Mutating a nanobody against a bacterial Tox-SHH domain-containing protein

Target, a bacterial Tox-SHH domain-containing protein (possibly a single domain of it): MRKGEINYVHFNKTHKDSLPKPKGDGPNGGRLQSHHGLQQEWVKNNFSQYGYDSKLAPTITVETGKGLPHTIITNAQTARRNERVASGVGKWSTTLQEEMQFMVGDLTKAGFSRDTTSQVLEQQYKMLDKLGVKYERIDY

Starting binder, a nanobody (VHH) of 116 residues: QVQLQESGGGLVQAGGSLRLSCAASGNISNILSRGWYRQAPGKEREFVAGILSRRINYADSVKGRFTISRDNAKNTVYLQMNSLKPEDTAVYYCAAFDAFDAKRYWGQGTQVTVSS

Structure prediction before any mutation:
Amino acid sequence: MRKGEINYVHFNKTHKDSLPKPKGDGPNGGRLQSHHGLQQEWVKNNFSQYGYDSKLAPTITVETGKGLPHTIITNAQTARRNERVASGVGKWSTTLQEEMQFMVGDLTKAGFSRDTTSQVLEQQYKMLDKLGVKYERIDY
Amino acid sequence: QVQLQESGGGLVQAGGSLRLSCAASGNISNILSRGWYRQAPGKEREFVAGILSRRINYADSVKGRFTISRDNAKNTVYLQMNSLKPEDTAVYYCAAFDAFDAKRYWGQGTQVTVSS
Repeated sequence: MRKGEINYVHFNKTHKDSLPKPKGDGPNGGRLQSHHGLQQEWVKNNFSQYGYDSKLAPTITVETGKGLPHTIITNAQTARRNERVASGVGKWSTTLQEEMQFMVGDLTKAGFSRDTTSQVLEQQYKMLDKLGVKYERIDY
Repeated sequence: QVQLQESGGGLVQAGGSLRLSCAASGNISNILSRGWYRQAPGKEREFVAGILSRRINYADSVKGRFTISRDNAKNTVYLQMNSLKPEDTAVYYCAAFDAFDAKRYWGQGTQVTVSS
């Protein structure tokens, strides 16, 4: 984890326990928000059979704002979704393995260290194990 | 940036076949989708066929006649065009969408002319 990440990157065991609670201010003039590792609309369309509960899913607290990490991540997610729509292949047609790879790429693009990215992935693996979901670990 | 090079266009009689190729080079690590578009004189460029995350889609006008495929070892996408009609006459462009910068990149185009 880079030195600056400690002040606005928090690993939460659940969204219910996420930090910050109704907090706006980040260290770079943006807003701190709770971010799920797997995009919520994707989960709604692909994980309904597993008993997934977004309130119990792990999160990372990141900063939203122009040029800040959460905005970089969400813009990337949107660009990929929009291309799926334009290509007619289904808005939420990605696989779990693809979504986990995208998560790694998004965190990297947002400037997070390999250590932070690894910790996000490990929280996702623990959730997947609890849900009984099969997956392959991401090599990056 | 990704760079795309089409080949395989030409003149063919109606009912004939052609196979187009699109080789990709440069930075391909963030390419989300590959596909083919075409533009006939006086018309807008239109979607023909595409591959995204191993899913394939075709325009209604070519479904059943055209087949898109990919050779990952050669970073090459193909368009097999069968049962060609004069209406298929156009410049065919391959395209790649880079998810990192959210831009679609194009090849130079290859002419396909279908004579009656």

The site is a largely helical surface of the target, including Arg80, Glu83, Arg84, Glu98, Phe102 and Lys109, together with a loop that carries Gly88, Val89 and Ser93. All three of the nanobody's CDR loops meet it. Residues are numbered sequentially along each chain, not by an antibody scheme. The structures here are computed rather than measured, so every effect on binding is a prediction. Each round mutates the baseline, the best design so far, and is compared with it.

Round 1 changes leucine 52 to glutamine and asparagine 57 to aspartate, both in CDR2. Leu52 lies against target Glu83, Arg84 and Val89, while Asn57 hydrogen-bonds to the backbone of target Ser87 and touches Gly88. Computed binding goes down sharply. The variant has no reliably modeled placement. Lost hydrophobic contact or the new negative charge could be responsible, but the two cannot be separated.

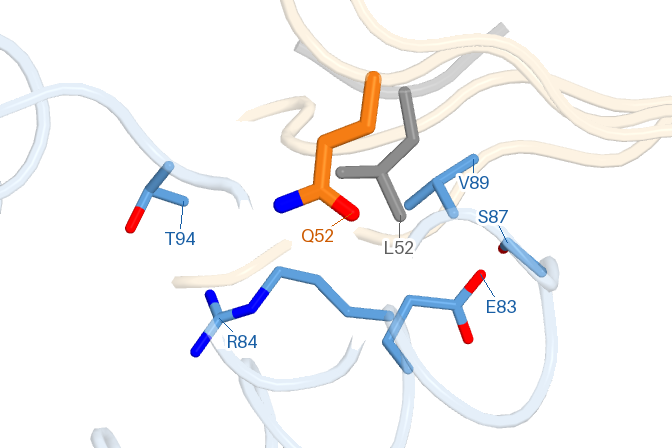
Leucine 52 to glutamine near target Glu83, Arg84 and Val89, with the old side chain gray, the new one orange and target residues blue. Each close-up shows one of several predicted models, with close polar atoms joined by dashes; the discussion ignores those that don't recur across predictions.

Round 2 changes serine 29 to aspartate in CDR1 and arginine 54 to lysine in CDR2. Neither original residue holds a consistent contact with the target. Predicted binding is essentially unchanged. The replacements make no lasting contact either, which probably explains the result, and they are not kept.

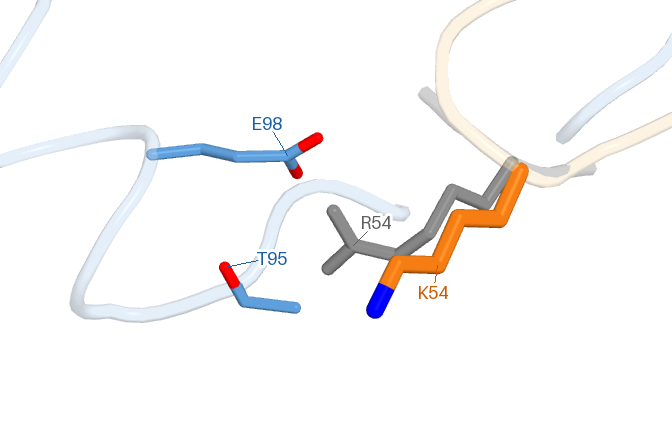
Arginine 54 to lysine, with target Thr95 and Glu98.

Round 3 mutates serine 53 to proline in CDR2, where the serine hydrogen-bonds to target Glu98. This is computed to be strongly unfavorable. No dependable bound structure emerges, but proline cannot donate that hydrogen bond, and its ring may force the loop into an unsuitable shape.

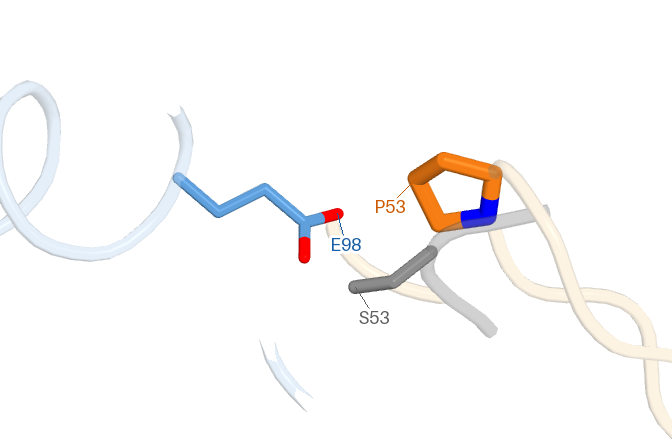
Serine 53 to proline, with target Glu98.

Round 4 takes phenylalanine 97 to tyrosine in CDR3. The original ring rests against target Glu83. The mutation is predicted to diminish binding. The tyrosine's contacts are uncertain, though its added hydroxyl may be hard to accommodate at this spot.

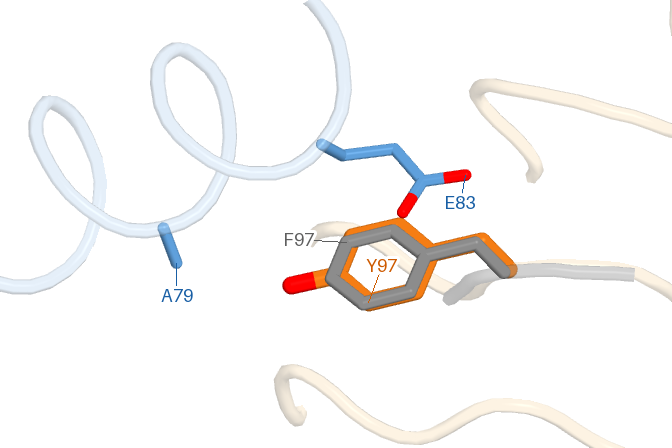
Phenylalanine 97 to tyrosine, with target Ala79 and Glu83.

Round 5 pairs phenylalanine 100 to leucine with arginine 104 to glutamate, both in CDR3. Phe100 lies against target Lys109 and hydrogen-bonds to it through its own backbone, and Arg104 forms a salt bridge with target Glu83. Computed binding goes far down, and the complex cannot be modeled with confidence. Turning an attraction to Glu83 into a repulsion is a plausible cause, although losing the aromatic ring may also matter.

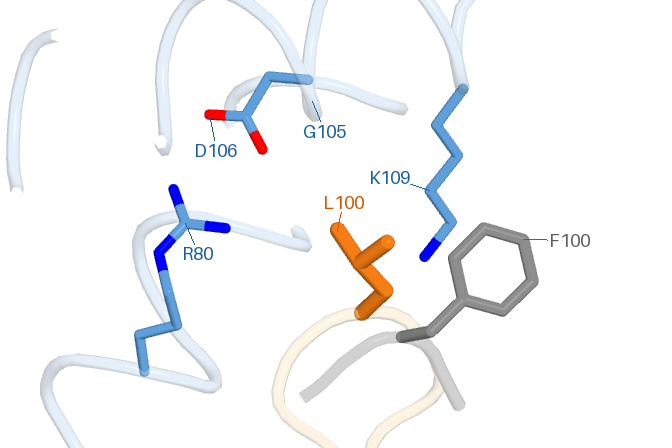
Phenylalanine 100 to leucine, overlaid on the baseline pose, with target Arg80, Asp106 and Lys109.

Round 6 mutates alanine 99 to phenylalanine, at a CDR3 position that touches target Arg80. The change is computed to be unfavorable. The model settles on no clear arrangement, but a bulky, uncharged ring may fit poorly beside the arginine.

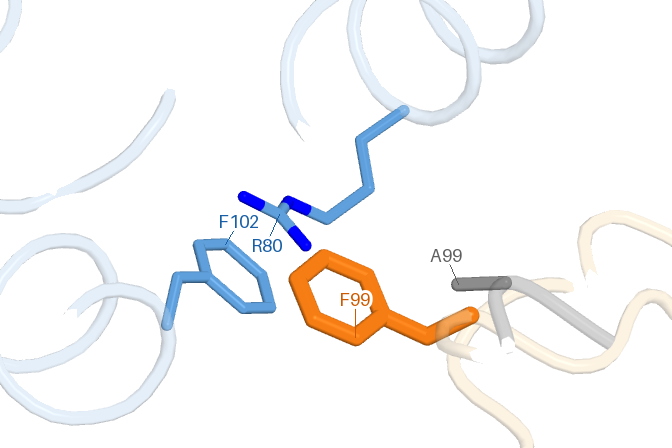
Alanine 99 to phenylalanine, overlaid on the baseline pose, with target Arg80 and Phe102.

Round 7 changes arginine 55 to proline in CDR2. Arg55 hydrogen-bonds to the backbone of target Val89 and lies along Val89 and Ser93. The mutation is predicted to diminish binding greatly, and it leaves the nanobody's position unresolved. Proline lacks arginine's reach and hydrogen-bond donors, and it may also distort CDR2.

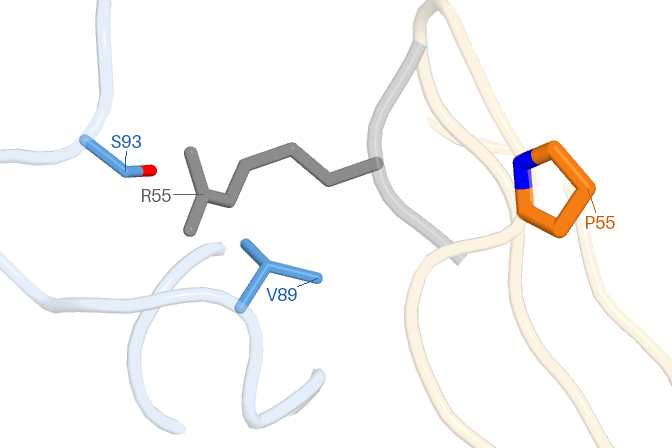
Arginine 55 to proline, overlaid on the baseline pose, with target Val89 and Ser93.

Round 8 combines leucine 52 to threonine with serine 53 to arginine. Leu52 contacts target Glu83, Arg84 and Val89, and Ser53 bonds to target Glu98. Computed binding goes down, so the starting design remains the baseline. There are no trustworthy new contacts to inspect. Threonine may be too short to fill the leucine's place, or arginine may crowd the loop despite having a charge that complements Glu98.

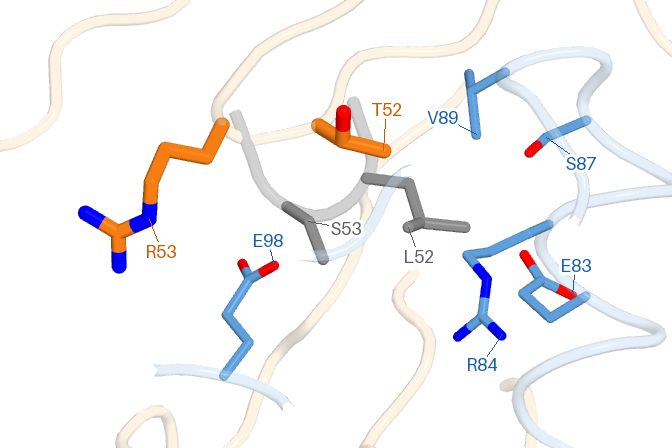
Leucine 52 to threonine and serine 53 to arginine, with target Glu83, Arg84, Val89 and Glu98.

Round 9 mutates leucine 52 to tyrosine, again replacing the side chain that meets target Glu83, Arg84 and Val89. This is computed to be strongly favorable, and the variant becomes the baseline. Tyr52 keeps those contacts and adds a hydrogen bond to Arg84. Elsewhere, binder Phe97 gains contact with target Arg80, while binder Arg55 no longer rests on target Val89. Tyrosine probably suits this partly polar patch because its ring covers the valine and the carbon stems of the charged residues, while its hydroxyl can form a hydrogen bond.

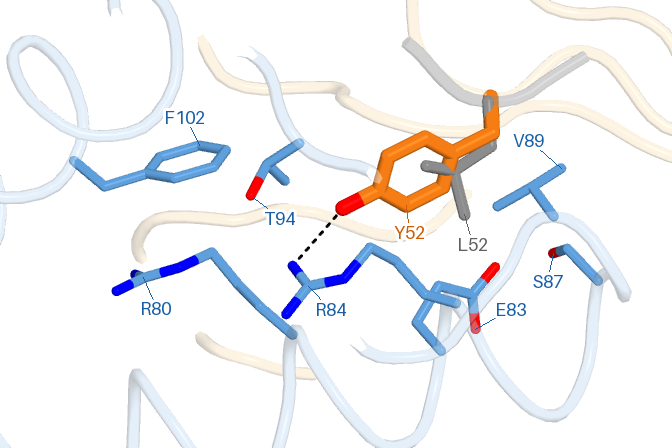
Leucine 52 to tyrosine, with target Arg80, Glu83, Arg84 and Val89.

Round 10 takes tyrosine 52 to lysine, replacing the residue that touches target Glu83 and Val89 and bonds to Arg84. Computed binding goes down steeply, and Tyr52 stays. The lysine variant cannot be placed reliably. A flexible chain is likely a poor substitute for a broad ring, and its positive charge may be repelled by Arg84.

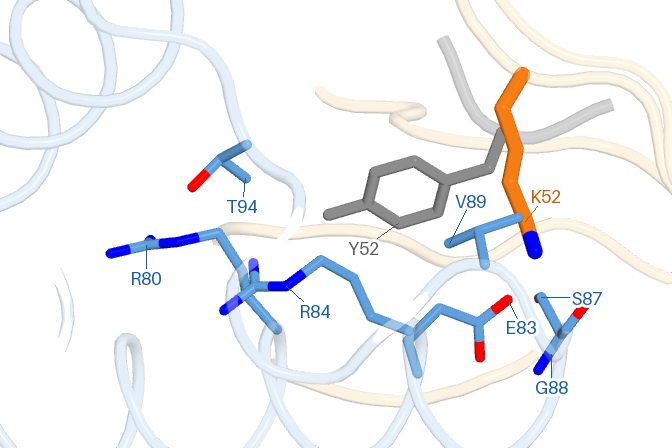
Tyrosine 52 to lysine, overlaid on the baseline pose, with target Glu83, Arg84 and Val89.

Round 11 changes serine 33 to arginine in CDR1. Ser33 sits against target Glu83 and hydrogen-bonds to it. The mutation is predicted to diminish binding severely. Arg33 does form a salt bridge with Glu83 and a hydrogen bond to target Ser87, but the surrounding contacts shift. Binder Tyr52 trades target Glu83 for Ser87, and binder Leu32 and Phe47 lose target Arg80 and Ser87, respectively. Meanwhile, binder Arg55 regains target Val89, and the backbone of binder Ala99 bonds to Arg80. Making room for the long side chain seems to cost more than the new bonds return.

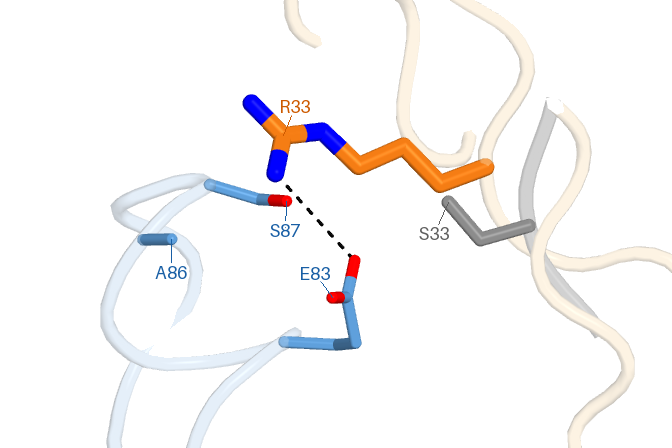
Serine 33 to arginine, with target Glu83, Ala86 and Ser87.

Round 12 pairs leucine 32 to tyrosine in CDR1 with alanine 102 to serine in CDR3. Leu32 lies against target Arg80 and Phe102, and the binder's Ala102 only grazes target Ala76 and Ala79. Together they are computed to be highly unfavorable. Tyr32 keeps target Phe102 but loses Arg80, and Ser102 makes only faint contact with target Ala76, Ala79 and Lys109. Binder Ser33 loses its close fit against target Glu83, and binder Arg55 loses a hydrogen bond to target Ser93 and a salt bridge with Glu98. The larger ring may push the interface out of register, though neither mutation is tested alone.

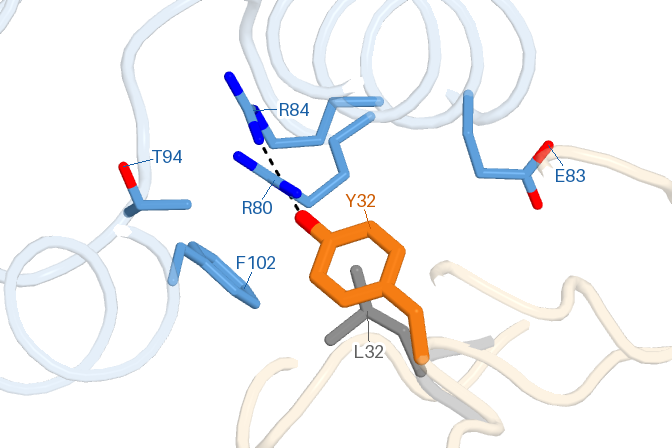
Leucine 32 to tyrosine, with target Arg80, Glu83 and Phe102.

Round 13 mutates serine 33 to tyrosine, again replacing the small hydrogen-bond partner of target Glu83. Computed binding goes down by a wide margin, with no well-defined complex. Taken with the arginine result, this suggests that position 33 has little room for a large side chain.

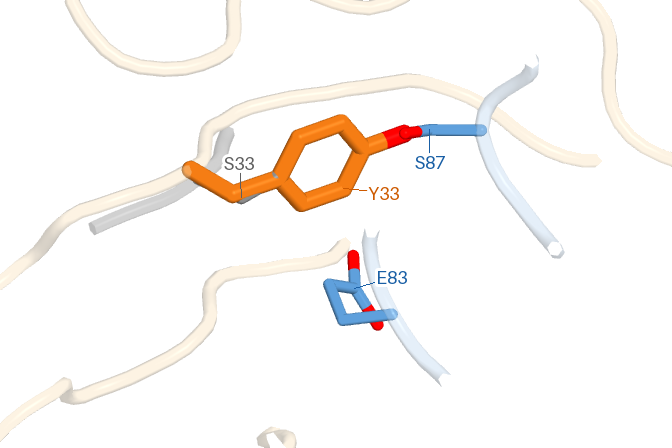
Serine 33 to tyrosine, with target Glu83 and Ser87.

Round 14 changes alanine 99 to aspartate. In the current baseline, the alanine just brushes target Arg80. The mutation is predicted to boost binding and joins Tyr52 in the baseline. Asp99 fits against Arg80 and forms a salt bridge with it. The contrast with phenylalanine suggests that this position benefits from a compact, complementary charge rather than from bulk.

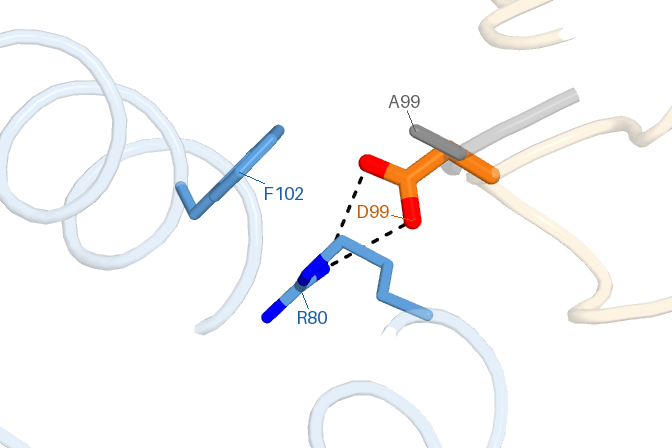
Alanine 99 to aspartate, with target Arg80 and Phe102.

Round 15 combines serine 53 to leucine with alanine 102 to glutamate. Ser53 hydrogen-bonds to target Glu98, and Ala102 is in marginal contact with target Ala79 and Lys109. Computed binding goes up, and both mutations are carried forward. Leu53 rests against Glu98 without the hydrogen bond, which suggests that proline's problem in round 3 is more than the loss of that bond. Glu102 lies along target Asn75, Ala76 and Ala79, hydrogen-bonds to the Ala76 backbone and forms a salt bridge with Lys109. Binder Arg55 also recovers its contact with target Val89. The glutamate's contacts offer a likely explanation, but this round cannot divide the credit.

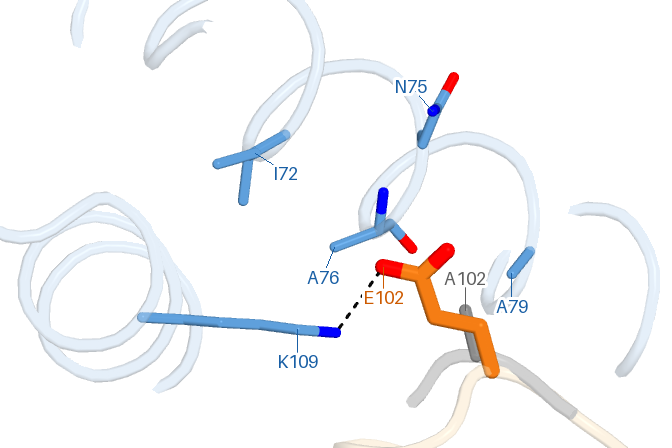
Alanine 102 to glutamate, with target Asn75, Ala76, Ala79 and Lys109.

Round 16 takes glutamate 102 to valine, replacing the side chain that spans target Asn75, Ala76, Ala79 and Lys109. This is computed to be unfavorable, so Glu102 stays. Val102 still touches Ala76 and Ala79, but the Asn75 contact, the hydrogen bond and the salt bridge are gone. Since Leu53 is present in both designs, the comparison suggests that glutamate's reach and charge contribute in their own right.

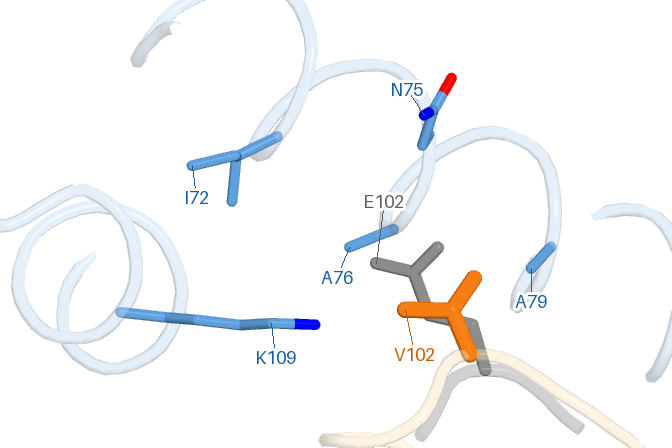
Glutamate 102 to valine, with target Asn75, Ala76, Ala79 and Lys109.

The best design overall comes from round 15 and differs from the start by Tyr52, Leu53, Asp99 and Glu102. Its predicted binding is far better than that of the starting nanobody, and its interface is modeled with confidence.

Final sequence: QVQLQESGGGLVQAGGSLRLSCAASGNISNILSRGWYRQAPGKEREFVAGIYLRRINYADSVKGRFTISRDNAKNTVYLQMNSLKPEDTAVYYCAAFDDFDEKRYWGQGTQVTVSS

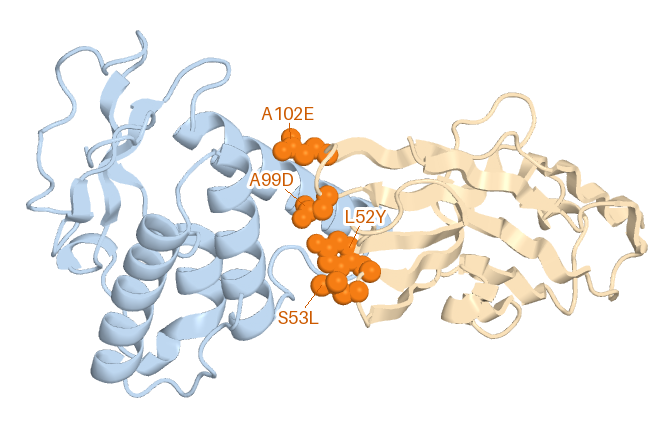
The final complex, with the target pale blue, the binder pale orange and the side chains that differ from the start as orange spheres.

For this target, the predictions favor a binder that answers each exposed charge with an opposite one. In CDR3, that means acidic residues at 99 and 102, facing target Arg80 and Lys109, and arginine at 104, facing target Glu83. In CDR2, Arg54 and Arg55 both pair with target Glu98 in the final model. Position 52 does best with tyrosine, which offers both a broad ring and a hydrogen bond at target Arg84. Around these, the binder's Leu32, Phe47, Leu53, Phe97 and Phe100 supply nonpolar contact, its small Ser33 bonds to target Glu83, and its Asn57 holds the target backbone at Ser87 and Gly88.

The predictions disfavor proline at binder positions 53 and 55, large side chains at 33, lysine at 52, tyrosine at 97, phenylalanine at 99 and valine in place of Glu102. Glutamine or threonine at 52, arginine at 53, aspartate at 57, tyrosine at 32, leucine at 100, serine at 102 and glutamate at 104 are also suspect, though they appear only in paired mutations. A complementary charge seems to help only where the side chain fits without displacing its neighbors.